Client: My target is a bacterial DUF86 domain-containing protein, with this sequence: MTPRTIRAEVVLDKAAWVRAMLGELQRLPLATEEQFLSDHRNPAAAESFLRRALEGLLDLGRHILSKGFGEGVVEYKKVAERLAEHGVITGPSGQRLVEMAGYRNRLVHFYDEPTRQELYEICTKQLADVEGVLDEILAWLRRHPERLDTSL

The starting design is a 93-residue minibinder: ELEELLRAARALFRRFARVAARDDEAELRRLLREFRRQKRRYRRYRRRRRRRGRRFDSWRERNLDADIDEIFDFLDALFEYRLRRLRRRRRRR

Predicted complex (target, then binder):
Amino acid sequence: MTPRTIRAEVVLDKAAWVRAMLGELQRLPLATEEQFLSDHRNPAAAESFLRRALEGLLDLGRHILSKGFGEGVVEYKKVAERLAEHGVITGPSGQRLVEMAGYRNRLVHFYDEPTRQELYEICTKQLADVEGVLDEILAWLRRHPERLDTSL
Amino acid sequence: ELEELLRAARALFRRFARVAARDDEAELRRLLREFRRQKRRYRRYRRRRRRRGRRFDSWRERNLDADIDEIFDFLDALFEYRLRRLRRRRRRR
Repeated sequence: MTPRTIRAEVVLDKAAWVRAMLGELQRLPLATEEQFLSDHRNPAAAESFLRRALEGLLDLGRHILSKGFGEGVVEYKKVAERLAEHGVITGPSGQRLVEMAGYRNRLVHFYDEPTRQELYEICTKQLADVEGVLDEILAWLRRHPERLDTSL
Repeated sequence: ELEELLRAARALFRRFARVAARDDEAELRRLLREFRRQKRRYRRYRRRRRRRGRRFDSWRERNLDADIDEIFDFLDALFEYRLRRLRRRRRRR
């Protein structure tokens, strides 16, 4: 019923932001866990870039829910669930995004931070999932140009 | 270079936003021709790269390519949508 209000500029900016943060993660010395852990700045950088990537992705999802579906969702895990329920992403991708929201929440809570070994594992094994969820969101938006606001 | 192509794609998207807001079919069709020229230039660049066996190995280069593809894919969907709307308006006149 409601016409499009999802701002295309916000979509493109958030997508580029997520890709940029994933790119920074890929530039870290990830060839071995020993190399990654040899400099305490590597886990610190990974934490920062990962958090920024996940927030960008989840904030894009929140924008879609708010502007496209009229839903003011605060919690990141709920953002992931509602996106899947609306069919913006698949059920399996919704589950992966709930996990990502969990990681993001741990990254901002002092006593729940992922270990340095966990950060290494995420950076080497799970970044493709972040990119995959982003791609599904973008594909959905391209299938619904009537929902896009192109104003600057 | 990829950076030049991305700058051109972004400029095209900004022009689309202005033209679409004015609902001017002639200007929109002129912009569609420019868009098609930019896509052909980009596709030729991509084919030349593949013939040489080179790949976008850095995440920076992959990101630039992904950003260009995304802008072009969104423009494809938006042009199709807008032109369909304008054709419907002509029939009502």

How does it sit?

Consultant: Its third helix runs along the target, from binder W59 beside target G23 and Q26 to binder Y81 beside target P145 and E146. Between them, binder D67 and E70 form salt bridges with target R19, and binder F74 nestles among target V11, L12, L138, L141, R142 and L148. The binder's first helix meets target A8, L12, T150 and L152. All structures and effects here are computed from a model's assessment of the interface, not measured.

Client: What about A20T+L78Y? Binder A20 grazes target T150, while L78 rests against target L148 and T150.

Consultant: The predicted effect is strongly negative, and the model cannot place the binder reliably. Both side chains grow, so crowding near target T150 is plausible, but neither change can be blamed individually.

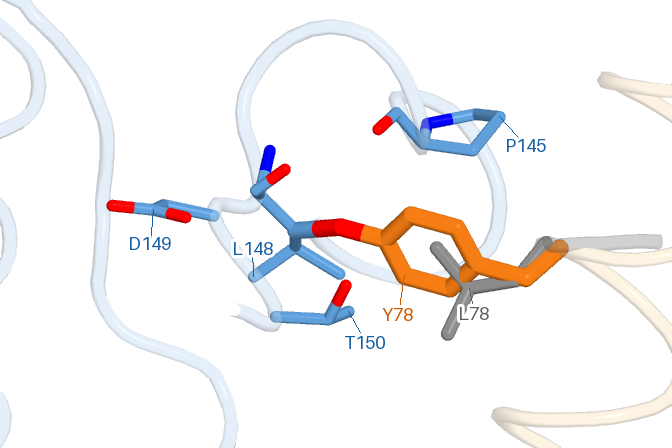
L78Y near target P145, L148 and T150, with the old side chain gray, the new one orange and the target's residues blue. Here and below, any dashes link polar atoms that lie close in one sampled model; the text goes by what most predictions agree on, which may be fewer bonds.

Client: And L78M alone, at that same contact with target L148 and T150?

Consultant: It is a poorer predicted binder than the start. Methionine keeps both neighbors, and binder F13 picks up target E9, so no lost contact explains it. Perhaps branched leucine fits this nonpolar patch better than a flexible chain does.

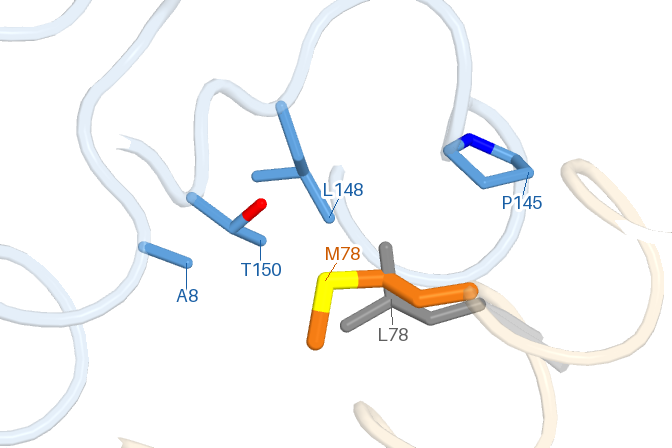
L78M with target A8, P145, L148 and T150.

Client: Binder A77 lies against target R142. What does A77E do?

Consultant: Predicted binding is reduced. The glutamate touches that arginine without forming a salt bridge, and binder F74 loses target V11. The spot may suit a small nonpolar group better than a long charged one, even with an opposite charge nearby.

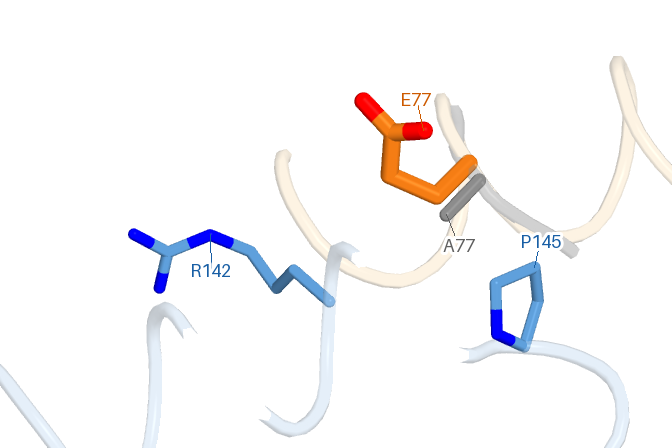
A77E beside target R142 and P145.

Client: How does W59L fare? The tryptophan covers target G23 and Q26.

Consultant: It is predicted to weaken binding sharply. Leucine reaches target G23 but not Q26, and binder N63 no longer nestles against target R19. In this design, the broad ring may help seat that end of the helix.

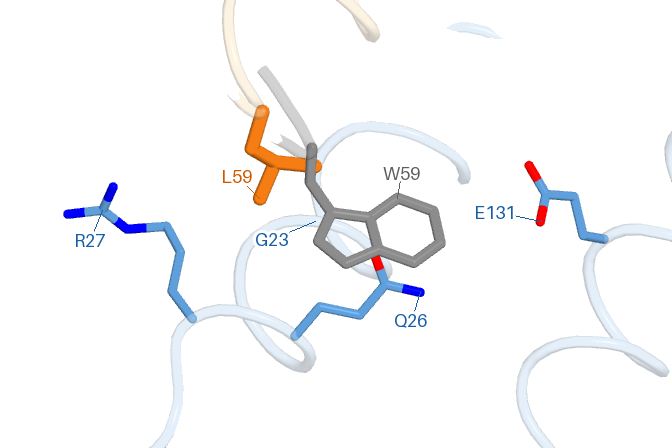
W59L with target G23, Q26, R27 and E131.

Client: Take A66G+D73E. Binder A66 touches target R19, and D73 touches target R142.

Consultant: This variant ranks far worse, although E73 gains a salt bridge with target R142. G66 hardly reaches target R19. Glycine removes a methyl group and tends to destabilize helices, which could outweigh the new charge pair, but the two changes aren't separated.

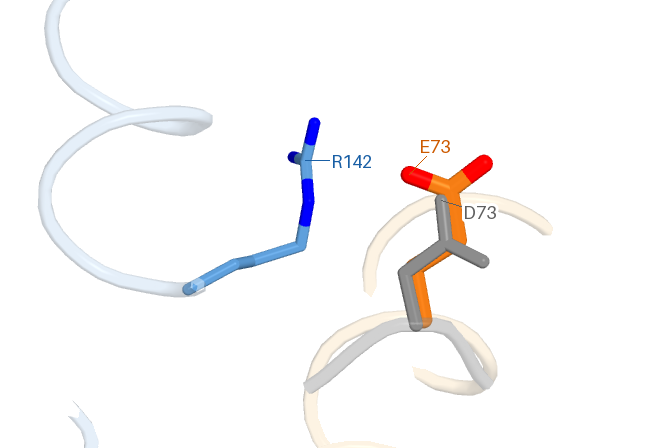
D73E next to target R142.

Client: What about F74L, in the cluster of target V11, L12, L138, L141, R142 and L148?

Consultant: The predicted effect is positive, and this variant replaces the start as the incumbent. Leucine keeps only target L12, R142 and L148. Binder R10 gains a salt bridge with target D13, while binder E70 loses target L12 and its bridge to R19. A smaller hydrophobic side chain may let the helices settle more comfortably, despite touching less.

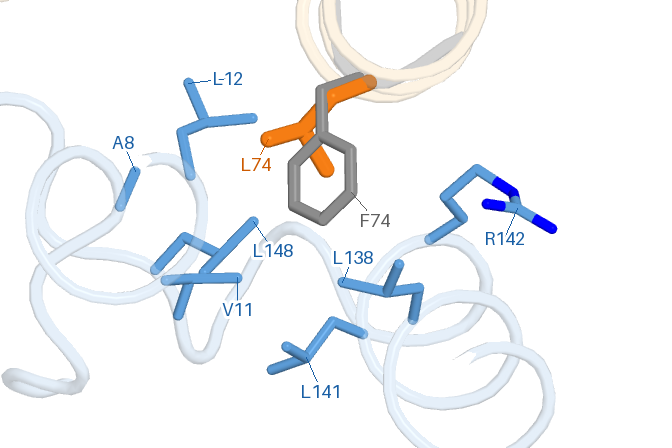
F74L among target V11, L12, L138, L141, R142 and L148.

Client: On that incumbent, consider R10T+A66G+A77S. The old residues pair with target D13, touch target R19 and touch target R142, respectively.

Consultant: Predicted binding is greatly reduced. S77 adds a hydrogen bond to the backbone of target R142, but T10 has no lasting contact, G66 only brushes target R19, and binder L78 loses target P145. Both variants containing A66G fare badly, which casts suspicion on it without isolating it.

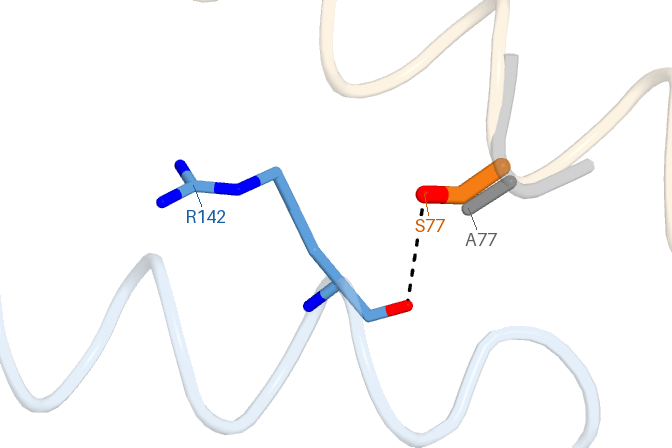
A77S beside target R142.

Client: And R62I+E70S? Binder R62 skims target Q26, while E70 now touches target L138 and pairs with target R142.

Consultant: Predicted binding is essentially unchanged, so the incumbent stays. I62 makes no persistent contact, and S70 hydrogen-bonds to target R19. Binder R10 loses its bridge to target D13, while F13 and A17 gain target L152. Gains and losses may cancel, but a charge at binder position 70 appears dispensable.

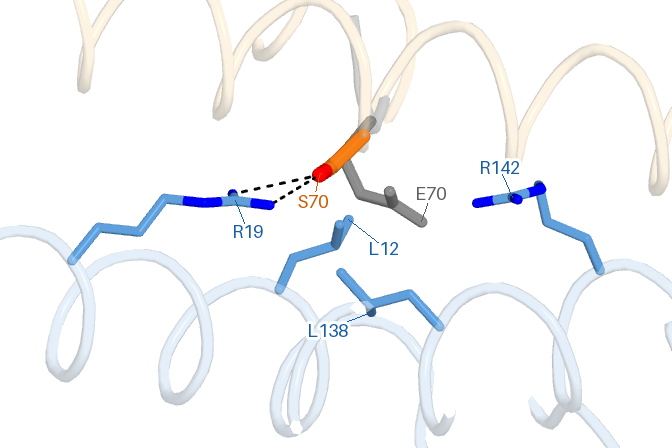
E70S with target L12, R19, L138 and R142.

Client: What happens with A66D, where the alanine sits against target R19?

Consultant: That is a much poorer predicted binder. Aspartate still touches the arginine, but it comes close to the negative charge of target E131. Binder R10 also loses target D13, and binder L78 loses target P145. Repulsion probably contributes, along with aspartate's poor fit in helices.

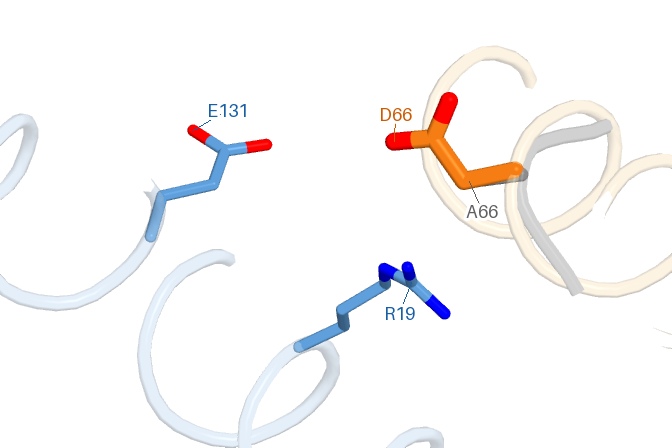
A66D with target R19 and E131.

Client: How about R62F+A77V? Binder R62 has only its glancing contact with target Q26, and A77 lies against target R142.

Consultant: It ranks far below the incumbent, with no trustworthy placement to inspect. Valine's branch might crowd the space that alanine occupies, though the phenylalanine could also be responsible.

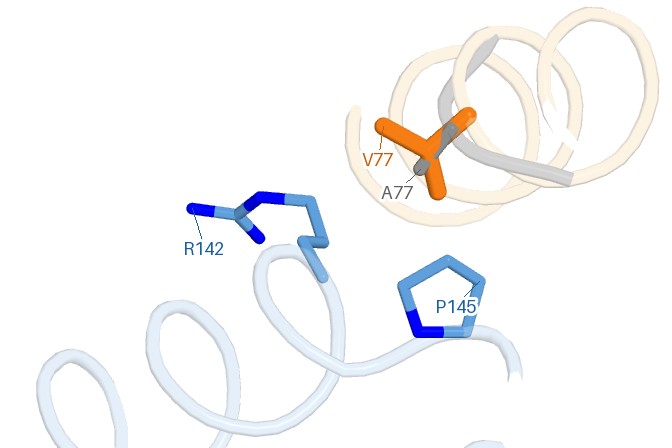
A77V near target R142 and P145.

Client: Then A77N+L78K, with the alanine against target R142 and the leucine against target P145, L148 and T150?

Consultant: The predicted effect is heavily negative, and the complex is too uncertain for its contacts to be read. Putting a polar group and a charge where nonpolar side chains meet the target probably costs favorable contact with water and returns little. Their separate shares are unknown.

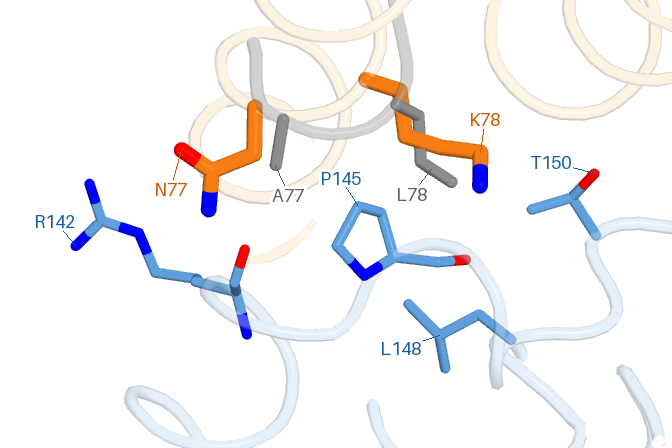
L78K and A77N with target R142, P145, L148 and T150.

Client: What about A17G+R88E? Binder A17 rests against target T150, and R88 has no regular partner on the target.

Consultant: This pair is predicted to strengthen binding and becomes the incumbent. G17 just grazes target T150, and E88 stays out of contact, so the contacts don't explain the gain. Extra room near the target's tail or less positive charge on this arginine-rich binder might help, but neither is tested alone.

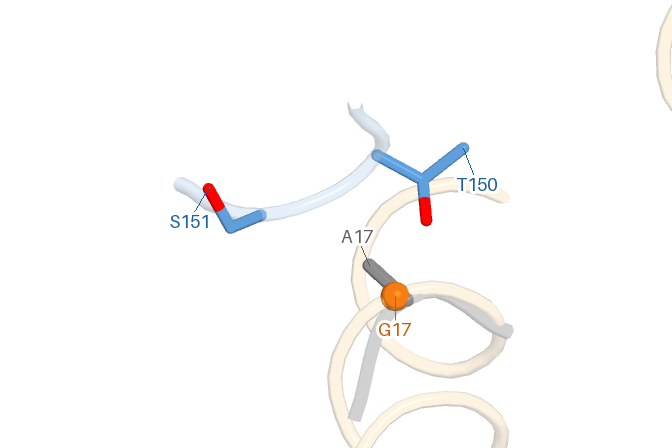
A17G beside target T150 and S151.

Client: Binder N63 touches target R19 and hydrogen-bonds to its backbone. How does N63A compare?

Consultant: It ranks about level, and the incumbent is kept. Alanine gives up the hydrogen bond but still touches the arginine. The bond may be worth little, or alanine's preference for helices may compensate.

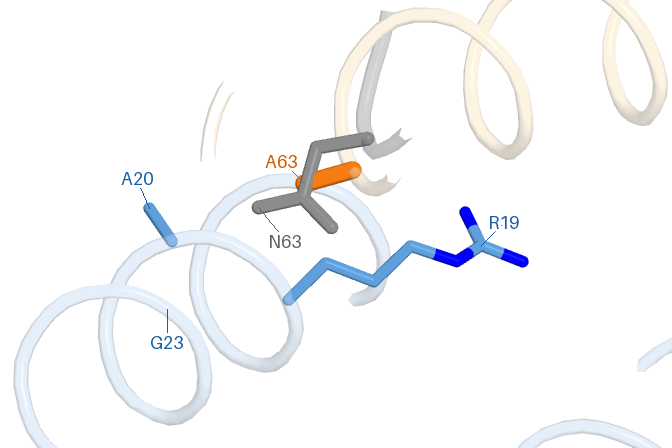
N63A with target R19, A20 and G23.

Client: Consider Y45E+S58D+E70T. Binder Y45, in the second helix, and S58, in a loop, have no stable target contacts. E70 touches target L138 and pairs with target R142.

Consultant: Predicted binding is improved, and all three changes carry forward. T70 retains target L138 and hydrogen-bonds to target R19. Binder D73 now bridges to target R142, and binder L74 reaches target L141. Threonine offers both a hydroxyl and a methyl group, which could suit this mixed surface. E45 and D58 make no steady contact, yet they also shift the binder's charge, so threonine cannot take sole credit.

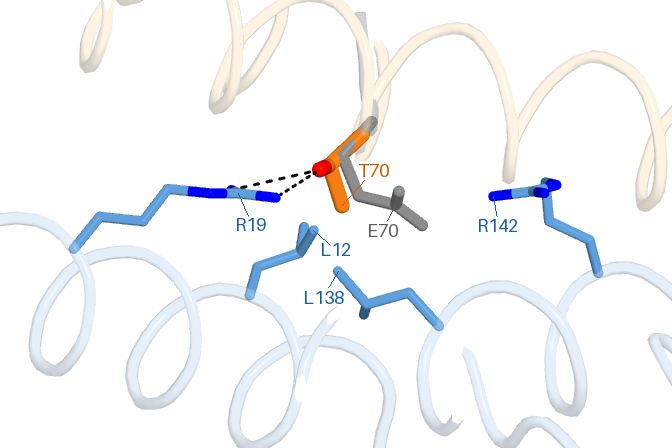
E70T with target L12, R19, L138 and R142.

Client: What does Y81L do? The tyrosine lies across target P145 and E146.

Consultant: The predicted effect is neutral, and the change isn't adopted. Leucine keeps the same neighbors, suggesting that this position needs neither the aromatic ring nor its hydroxyl.

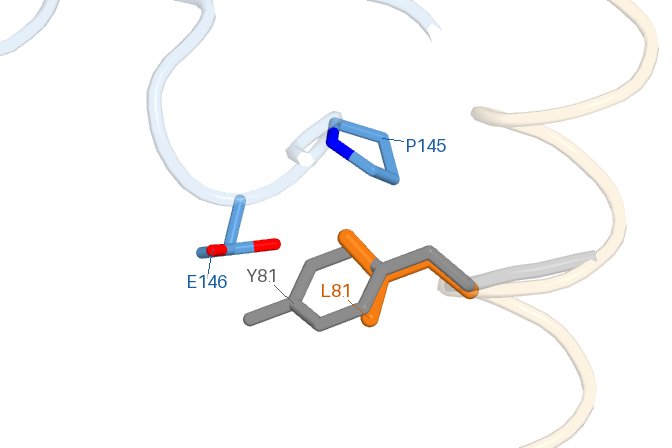
Y81L against target P145 and E146.

Client: And D67Y+L78F? Binder D67 touches target A16 and forms a salt bridge with target R19, while L78 contacts target P145, L148 and T150.

Consultant: Together they are predicted to weaken binding severely. Y67 touches target A15 and R19, but the salt bridge is gone. F78 keeps target L148 and T150, while both it and binder A77 lose target P145. The lost charge pair, the added bulk or both could be responsible.

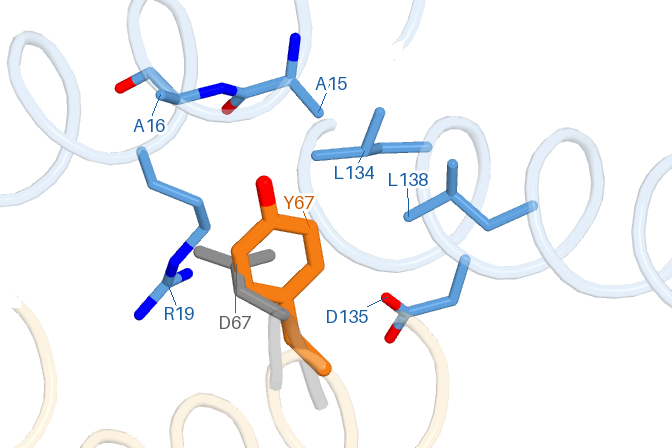
D67Y near target A15, A16 and R19, with the old binder laid onto the new pose.

Client: How about W59P+Y81L? In the incumbent, binder W59 only brushes target Q26, and Y81 touches target P145 and E146.

Consultant: Predicted binding is about the same, so neither change is kept. P59 meets target G23, L81 preserves the tyrosine's contacts, and binder R62 gains a hydrogen bond to target Q26. The contrast with W59L may arise because the tryptophan now contributes little, and proline is often tolerated at the start of a helix.

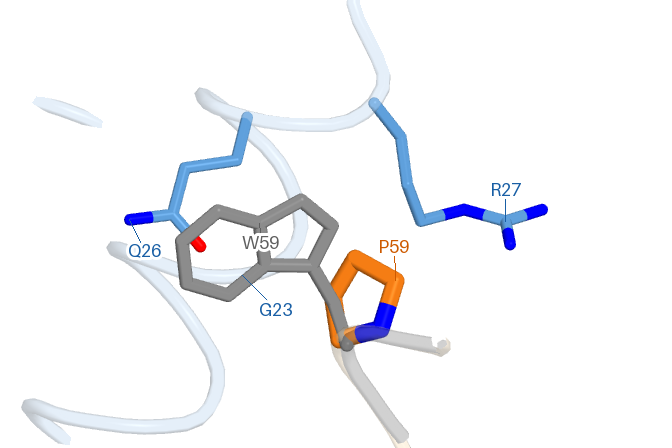
W59P with target G23, Q26 and R27.

Client: What about D73G+E80D? Binder D73 lies against target R142 in a salt bridge, and E80 has no consistent target contact.

Consultant: It ranks alongside the incumbent, which stays. G73 scarcely touches target R142, D80 remains unengaged, and binder R14 loses its bridge to target E9. Those salt bridges seem expendable here, perhaps because water competes for exposed charges.

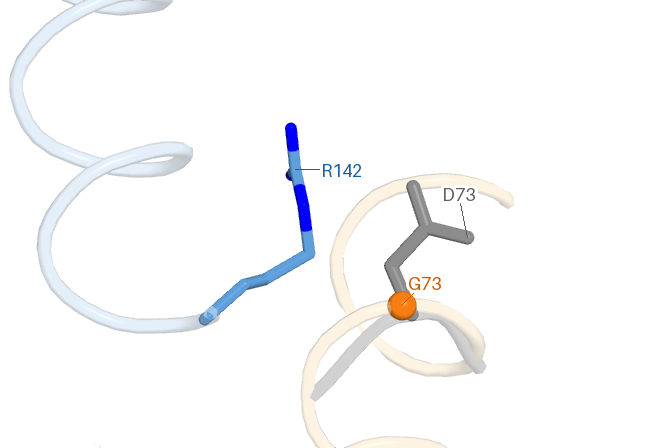
D73G beside target R142.

Client: Which design comes out best, and what does this target want?

Consultant: The best carries A17G+Y45E+S58D+E70T+F74L+R88E. It ranks far better than the start, with a confidently predicted interface. Its sequence is: ELEELLRAARALFRRFGRVAARDDEAELRRLLREFRRQKRRYRRERRRRRRRGRRFDDWRERNLDADIDTIFDLLDALFEYRLRRLRERRRRR

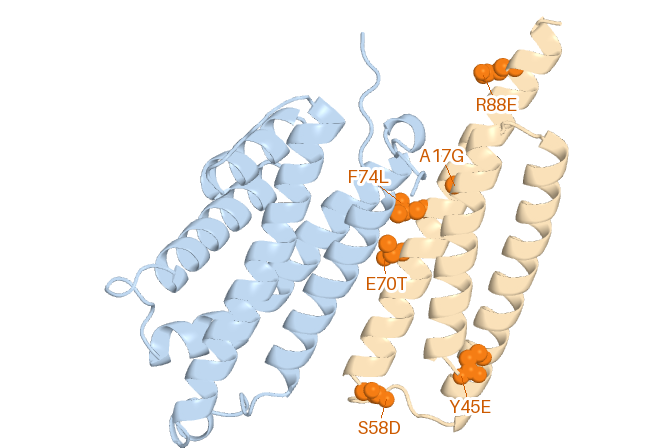
The whole final complex, with the target pale blue, the binder pale orange and the side chains that differ from the start as orange spheres.

The predictions favor a third helix with modestly sized nonpolar side chains: leucine at binder position 74 against target L141 and R142, alanine at 77 against target R142 and P145, and leucine at 78 against target P145, L148 and T150. Every variant altering 77 or 78 ranks worse, though most include other changes. Binder F13, F16 and I71 add nonpolar contacts but are never varied.

Around target R19, the favored arrangement is alanine at binder position 66, aspartate at 67 for the salt bridge, and threonine at 70 for a hydrogen bond, with the evidence for 67 and 70 coming from combined changes. Binder R10 and R14 meet the acidic patch of target E9 and D13. Binder positions 63, 73 and 81 look more tolerant, and the need for tryptophan at 59 seems to depend on the surrounding design.

The predictions argue against an acid at binder position 66 near target E131, probably against glycine there, and against extra bulk or charge at 77 and 78. A close fit appears to matter more to this target than an added salt bridge or a larger side chain.